Student: The target is peptidase C39, a bacteriocin-processing protein from Desulfomicrobium: MVGCVQRPAFQPDREITARTVRLEVPFIPQTQNNDCGPSALAAVLAFHGRDVSLDEVTRRVFTPVLERTLLPDMENYARSLGFSTRSGRGDPVLLRDWINAGNPVILMLNMGGRMFSQGHYVVVYGHDPDGFLMHIGTRAEMYLPDQALLEGWEPMNRLYLVVE

The starting design is an 80-residue minibinder: DDEEEEEIMEEIMKKFRNSLIFKFENGLYWLYKQKEDDDDDDDDEDEDKRERIKELAEEFKKKIEKAEEEFKKFLKKFFQ

Predicted complex (target, then binder):
């Protein structure tokens, strides 16, 4: 079993309880392989009341030559629309604080293996005492416990982006 | 044999490329953030910052292609 992929173990259908905190972030599935950055940003902009088509967000933030979206382009575009942004290295307490304050958080997780990384953007929109709710690519309402989140997030230097 | 090796080679090369792009994404963020703190300006905007990042991405794409060529040569020696 050497070399098995160590992807985060996403759980669908996490029970919502009285201890769950969640924001009503719309799910906008990605339409391109390799990168869900534009979809993540479009969902967050829609959550904040700014309806921009996925096509337009993609034109502004997607880098075709790499088939990826770079975080500075997302931050710059959101600021050009009049939003404030915060980004940097975070931790689970910071995620809960931002969500409790009404702000979903965009992260990049490693969904590849130990030898070869593969970054993927997600929108974290909720939490409970044990973990986080998020939208991922073409899958909505997925859940990761804290430790599983950290395992995928640490290789990405725990980078986060908040549009506020 | 040969077809299976080719499929394995293609998967390894795809993962290699993705991992290089991931490292670039991460490194670019920190370099860009450091420069933003130094330079100060918010002013200009959008189109200039967007174009600048695109230029860096184009340069990096060329380095990825060279690295892919060299890694593929290495793997062919390993499989032969």
């Amino acid at each position: 079993m050497v070399g098995c992929v160590q992807r985060p173990a996403f759980q669908p259908d996490r029970e919502i309880t009285a201890r769950t905190v969640r924001l009503e972030v719309p799910f906008i599935p990605q339409t391109q392989n390799n990168d869900c950055g534009p979809s993540a940003l479009a969902a967050v902009l829609a959550f904040h009341g700014r309806d921009v088509s996925l096509d337009e967000v993609t034109r502004r933030v997607f880098t075709p030559v790499l088939e990826r979206t770079l975080l500075p382009d997302m931050e710059n575009y959101a600021r050009s629309l009049g939003f404030s942004t915060r980004s940097g290295r975070g931790d689970p307490v910071l995620l809960r604080d931002w969500i409790n304050a009404g702000n979903p958080v965009i992260l990049m997780l490693n969904m590849g293996g130990r030898m070869f990384s593969q970054g993927h953007y997600v929108v974290v929109y909720g939490h409970d005492p044990d973990g986080f709710l998020m939208h991922i690519g073409t899958r909505a309402e997925m859940y990761l416990p804290d430790q599983a989140l950290l395992e995928g997030w640490e290789p990405m230097n725990r980078l986060y982006l908040v549009v506020e | 044999d040969d077809e299976e090796e080719e499929e394995i080679m293609e998967e390894i090369m795809k993962k290699f490329r993705n991992s290089l792009i991931f490292k670039f994404e991460n490194g670019l963020y920190w370099l860009y953030k450091q420069k933003e703190d130094d330079d100060d300006d918010d002013d200009d905007e959008d189109e200039d910052k967007r174009e600048r990042i695109k230029e860096l991405a184009e340069e990096f794409k060329k380095k990825i292609e060279k690295a892919e060529e060299e890694f593929k040569k290495f793997l062919k020696k390993f499989f032969q």

Where do they meet?

Tutor: Binder helix 1 runs from target Phe116 across a largely nonpolar surface that includes Met108, Leu70, Pro72 and Leu159. Binder helix 3 lies against target Val65, Leu66 and Asp73. The structures and binding effects discussed here may be plausible, but all are computed, not measured.

Student: Taking the best design so far as the baseline, how does the binder fare with Asp46Ala+Ile53Phe?

Tutor: This candidate is predicted to be strongly deleterious. In helix 3, Asp46 rests against target Ser80, and Ile53 against target Pro72 and Asp73. The mutated binder cannot be placed reliably. Phenylalanine may be too bulky, though either mutation could be responsible.

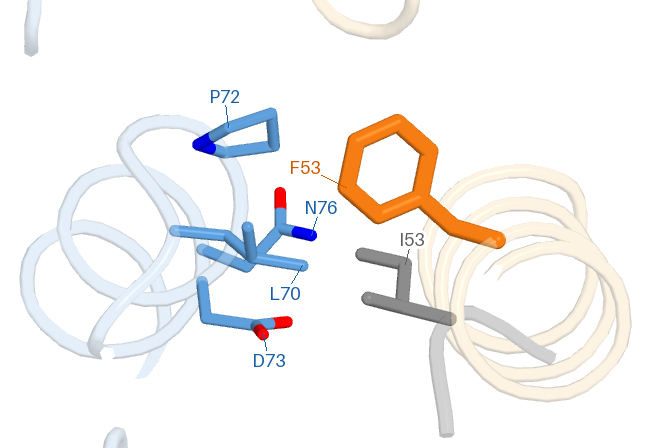
Ile53Phe, with the old side chain gray, the new one orange, and target Leu70, Pro72, Asp73 and Asn76 blue. In every panel, a dashed line is a polar contact in that particular model; some don't hold up in repeat predictions, and the text doesn't count them.

Student: What about Lys15Glu+Phe16Val+Lys49His+Ala57Trp?

Tutor: It is predicted to be highly deleterious, and no dependable complex emerges. In the baseline, Lys15 and Phe16 meet target Phe116, Lys49 meets target Asn76, and Ala57 meets target Leu66. Tryptophan could overcrowd a space suited to alanine.

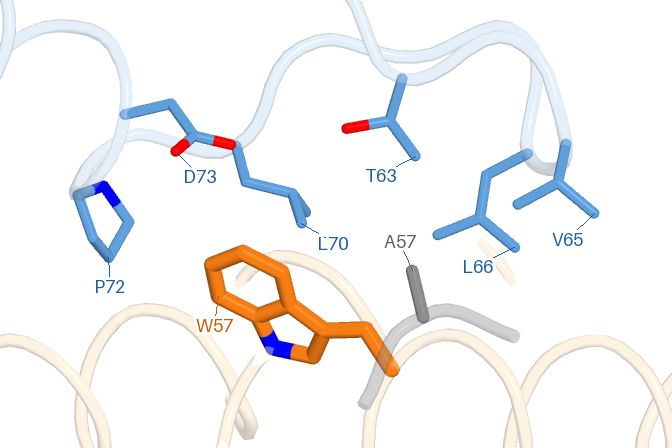
Ala57Trp, laid onto the baseline pose, near target Val65, Leu66 and Leu70.

Student: And Glu36Tyr+Ile53Leu?

Tutor: The pair is predicted to be beneficial and joins the baseline. Loop residue 36 gives up its salt bridge to target Arg79 without finding a steady replacement, while Leu53 keeps target Pro72 and Asp73. Elsewhere, binder Asn18 and Phe22 gain packing against target Gln118, and binder Trp30 against target Asn157. Leucine's different branching may seat the helices better, but its effect is not isolated.

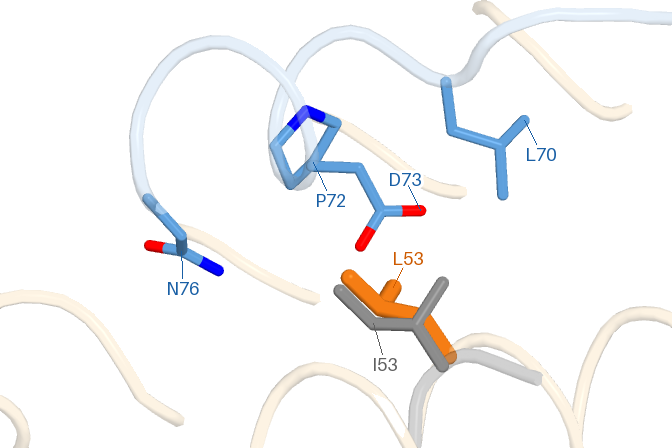
Ile53Leu beside target Leu70, Pro72, Asp73 and Asn76.

Student: What does Phe16Tyr+Glu25Asp+Asn26Asp+Tyr32Trp do?

Tutor: This helix 1 combination is predicted to be strongly deleterious. Asp25 and Asp26 form salt bridges with target Arg68 and Arg89, respectively. However, the shorter Asp25 no longer reaches target Met108, and positions 26 and 32 lose their hydrogen bonds to target Asn157 and Asn76. Tyr16 retains target Phe116. The new charge pairs apparently cannot offset the losses.

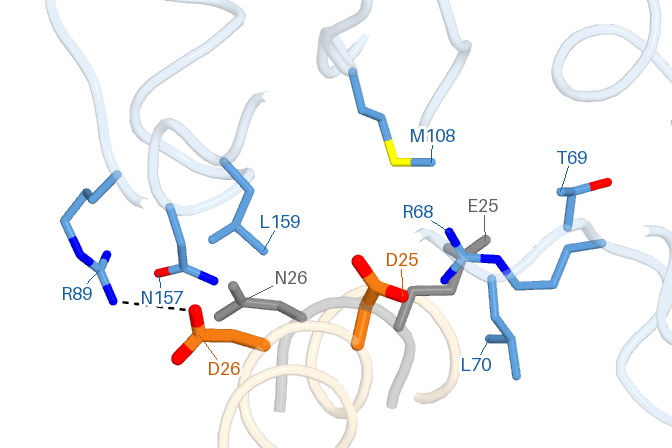
Glu25Asp+Asn26Asp with target Arg68, Arg89, Met108 and Asn157.

Student: How about Asn18Trp+Tyr29Asn+Trp30Tyr+Tyr32Ser?

Tutor: The effect is predicted to be severely deleterious, leaving the binder's placement uncertain. Baseline Tyr29 nestles against target Leu71, Pro72 and Leu159 while hydrogen-bonding to target Ser87 and the Gly88 backbone. Asparagine probably cannot do both jobs. The hydrogen-bonding side chains at binder positions 18 and 32 also change, so the cause may be shared.

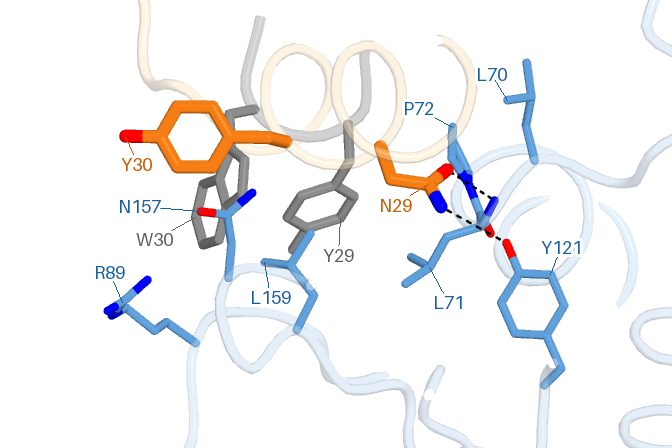
Tyr29Asn+Trp30Tyr among target Leu71, Pro72, Arg89, Asn157 and Leu159.

Student: And Phe22Tyr+Glu58Arg?

Tutor: That is predicted to be deleterious. Tyr22, in helix 1, gains hydrogen bonds to target Arg68 and the Gly119 backbone but loses phenylalanine's contacts with target Asn110, Ser117, Pro155 and Met156. Its hydroxyl may draw the ring out of that pocket. Residue 58 only grazes target Val65 either way.

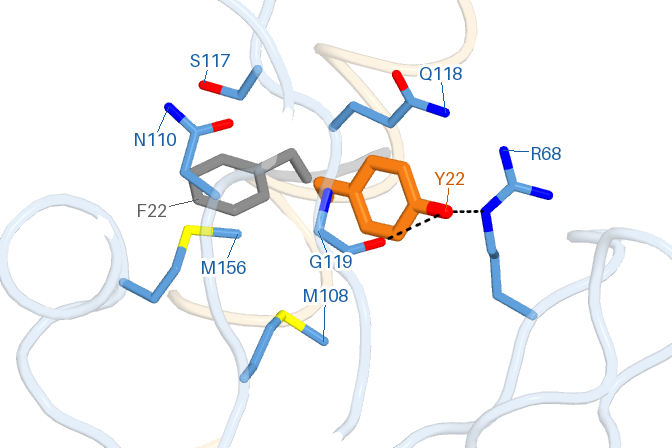
Phe22Tyr with target Arg68, Met108, Gly119 and Met156.

Student: What happens with Lys49Asp+Leu53Tyr?

Tutor: It is predicted to be strongly deleterious, with no trustworthy bound arrangement. Lys49 ordinarily touches target Asn76, and Leu53 target Pro72 and Asp73. A large ring could crowd this patch, and the new aspartate might repel target Asp73.

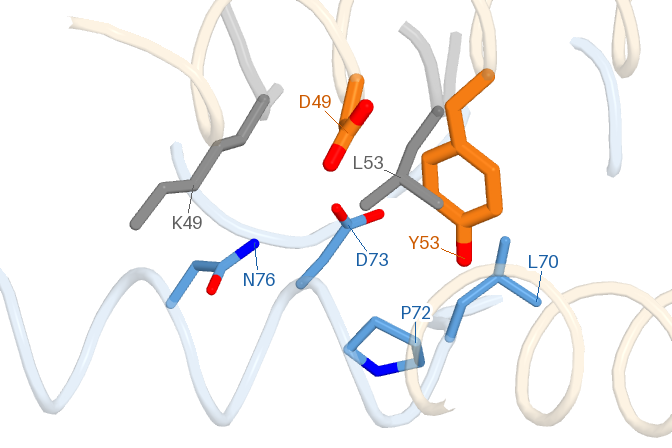
Lys49Asp+Leu53Tyr near target Pro72, Asp73 and Asn76.

Student: How does Glu25Tyr+Arg50Ile+Leu53Trp+Glu58Tyr compare?

Tutor: This candidate is predicted to be highly deleterious, and its contacts cannot be assigned. Baseline Arg50, in helix 3, forms a salt bridge with target Asp73 and hydrogen bonds to the target backbone at Arg59, Arg60 and Phe62. An isoleucine side chain can supply neither, and the added aromatics may also fit poorly.

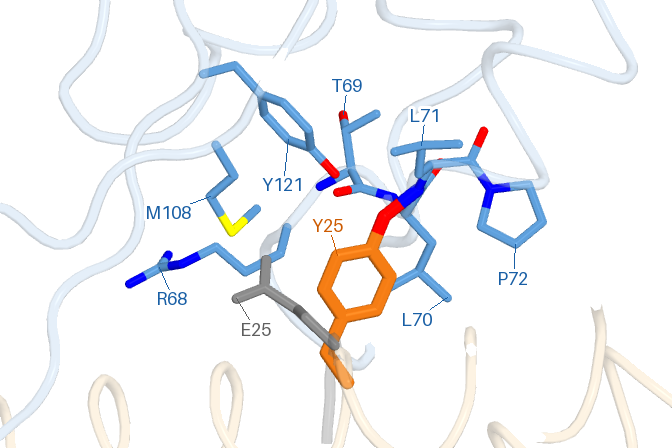
Glu25Tyr with target Arg68, Leu70, Met108 and Tyr121.

Student: What about Asn26Val+Tyr32Ala?

Tutor: Together they are predicted to be strongly deleterious. Val26 still touches target Met156, and Ala32 target Pro72, but the hydrogen bonds to target Asn157 and Asn76 disappear. So does the backbone-to-backbone bond between binder Ser19 and target Ser117. Nonpolar contact alone seems insufficient for at least one mutated position.

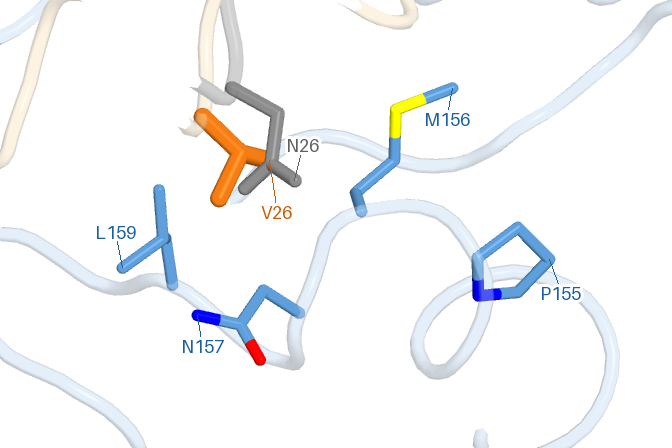
Asn26Val beside target Pro155, Met156, Asn157 and Leu159.

Student: And Phe24Leu+Arg50Lys?

Tutor: These mutations are predicted to be deleterious. Leu24 loses phenylalanine's packing against target Leu66 and Leu70. Of arginine's network, Lys50 keeps only the bond to the target Arg60 backbone. Lysine preserves the charge but lacks the broad guanidinium group, which can donate hydrogen bonds in several directions.

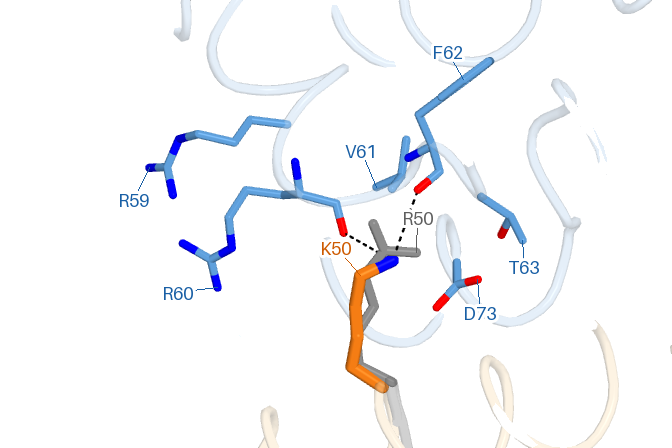
Arg50Lys with target Arg59, Arg60, Phe62 and Asp73.

Student: What comes of Lys15Leu+Phe16Tyr+Tyr32Arg+Lys33Asp?

Tutor: The set is predicted to be severely deleterious and yields no reliable complex. Baseline Lys33, in helix 1, pairs with target Glu75, so aspartate could turn attraction into repulsion. The binder also loses the Tyr32 ring that lies against target Pro72, and its packing around target Phe116 may suffer.

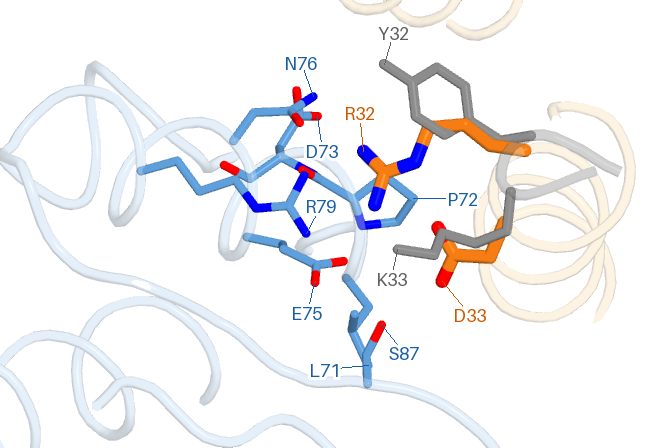
Tyr32Arg+Lys33Asp, laid onto the baseline pose, near target Pro72, Glu75 and Asn76.

Student: How about Ser19Asp+Glu25Gln+Leu28Ile+Glu45Pro?

Tutor: This candidate is predicted to be beneficial and becomes the baseline. Gln25 keeps target Arg68 and Met108 while adding hydrogen bonds to target Asp35 and the Thr69 backbone. Its amide can donate hydrogen bonds where glutamate's carboxylate cannot, a plausible but unisolated source of the gain. Asp19 preserves serine's contacts with target Phe116 and Ser117, Ile28 stays on target Leu70, and loop residue 45 has no lasting target contact before or after.

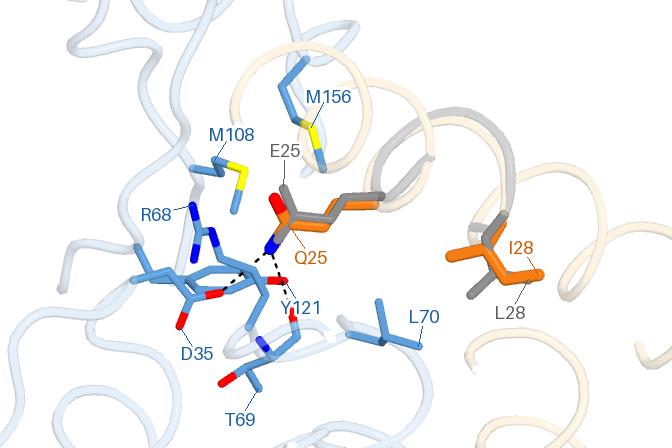
Glu25Gln+Leu28Ile with target Asp35, Arg68, Thr69, Leu70 and Met108.

Student: What does Phe22Leu+Phe24Glu do?

Tutor: It is predicted to be strongly deleterious. Leu22 reaches only target Met108, Gln118 and Gly119, while Glu24 loses target Leu66 and Leu70. Binder Gln25 also loses its bond to target Asp35. Leucine probably underfills the pocket, and a carboxylate is a poor partner for leucines.

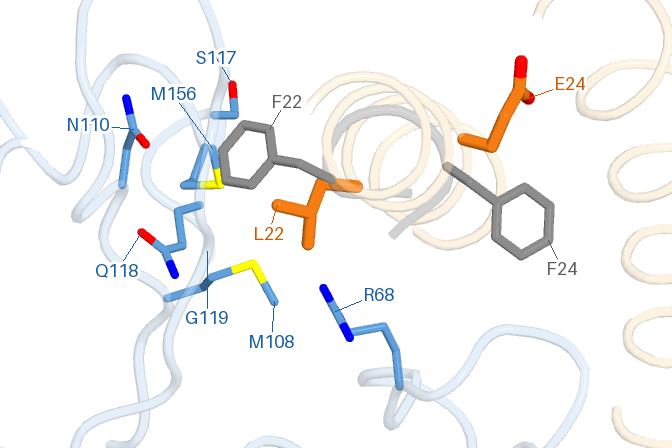
Phe22Leu+Phe24Glu with target Met108, Asn110, Gln118 and Met156.

Student: And Asp19Tyr+Asn26Ile+Lys49Thr+Lys61Tyr?

Tutor: The combination is predicted to be deleterious. Tyr19 loses the bonds to the target Ser117 backbone and merely brushes target Phe116. Ile26 touches target Asn157 but no longer hydrogen-bonds to it. Contacts at binder positions 49 and 61 are unchanged, which points toward helix 1 as the cause.

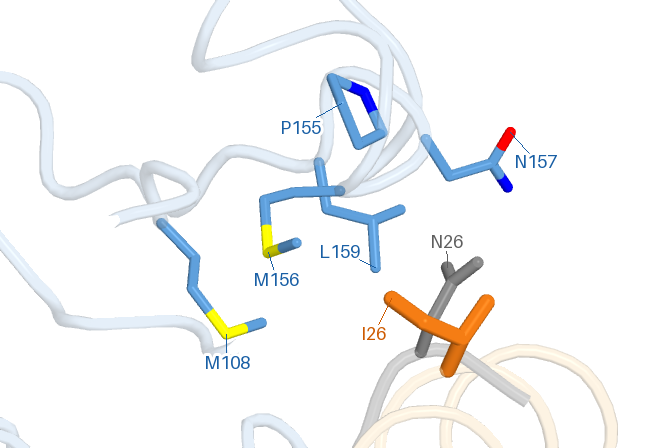
Asn26Ile near target Met108, Met156 and Asn157.

Student: How does Asn26Asp+Ile28Val+Leu53Gln+Ala57Gly fare?

Tutor: It is predicted to be highly deleterious, with no clear binding position. Baseline Ile28, Leu53 and Ala57 cover target Leu70, Pro72 and Leu66. Smaller or more polar residues probably cover them less well, and glycine may loosen helix 3.

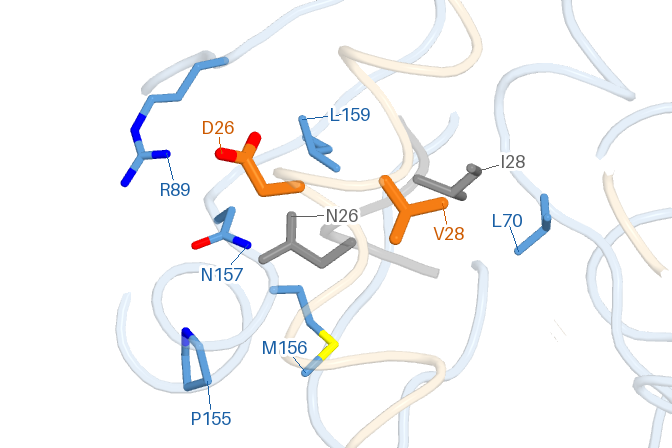
Asn26Asp+Ile28Val with target Leu70, Arg89 and Asn157.

Student: What about Asn18Leu+Asp42Phe+Leu53Ala+Ala57Glu?

Tutor: These are predicted to be strongly deleterious, and the binder's position is unresolved. Leucine cannot reproduce the side-chain hydrogen bonding of Asn18, which engages target Arg68 and Gln118. Ala53 may leave a gap, and Glu57 would put a charge beside target Leu66. Baseline Asp42, in helix 2, only skims target Arg79.

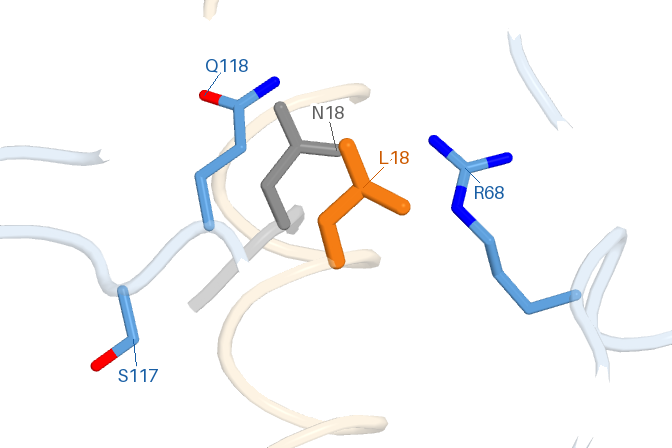
Asn18Leu beside target Arg68, Ser117 and Gln118.

Student: Which design is best overall?

Tutor: The one carrying Ser19Asp+Glu25Gln+Leu28Ile+Glu36Tyr+Glu45Pro+Ile53Leu, a set predicted to be strongly beneficial relative to the start, with a confidently modelled interface. Its sequence is: DDEEEEEIMEEIMKKFRNDLIFKFQNGIYWLYKQKYDDDDDDDDPDEDKRERLKELAEEFKKKIEKAEEEFKKFLKKFFQ

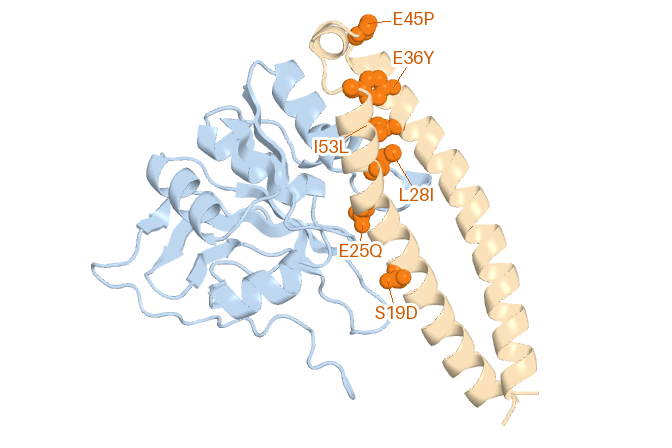
The final complex, with the target pale blue, the binder pale orange, and side chains that differ from the start as orange spheres.

Student: So what does this target want from a binder?

Tutor: The predictions favor aromatic packing along helix 1: Phe22 in the pocket by target Met108 and Met156, Phe24 on target Leu66 and Leu70, and Tyr29 and Tyr32 around target Pro72, each tyrosine also hydrogen-bonding. They favor amides at binder positions 18, 25 and 26, facing target Arg68, Asp35 and Asn157, and serine or aspartate at 19 beside target Ser117. On helix 3, they favor Arg50 for the target backbone and Asp73, a medium aliphatic residue such as leucine at 53, and alanine at 57.

Because the mutations come in groups, these preferences are inferences. The predictions argue against aromatic, polar or tiny residues at 53, replacing the phenylalanines at 22 and 24, and trading established hydrogen bonds for nonpolar contact or new salt bridges.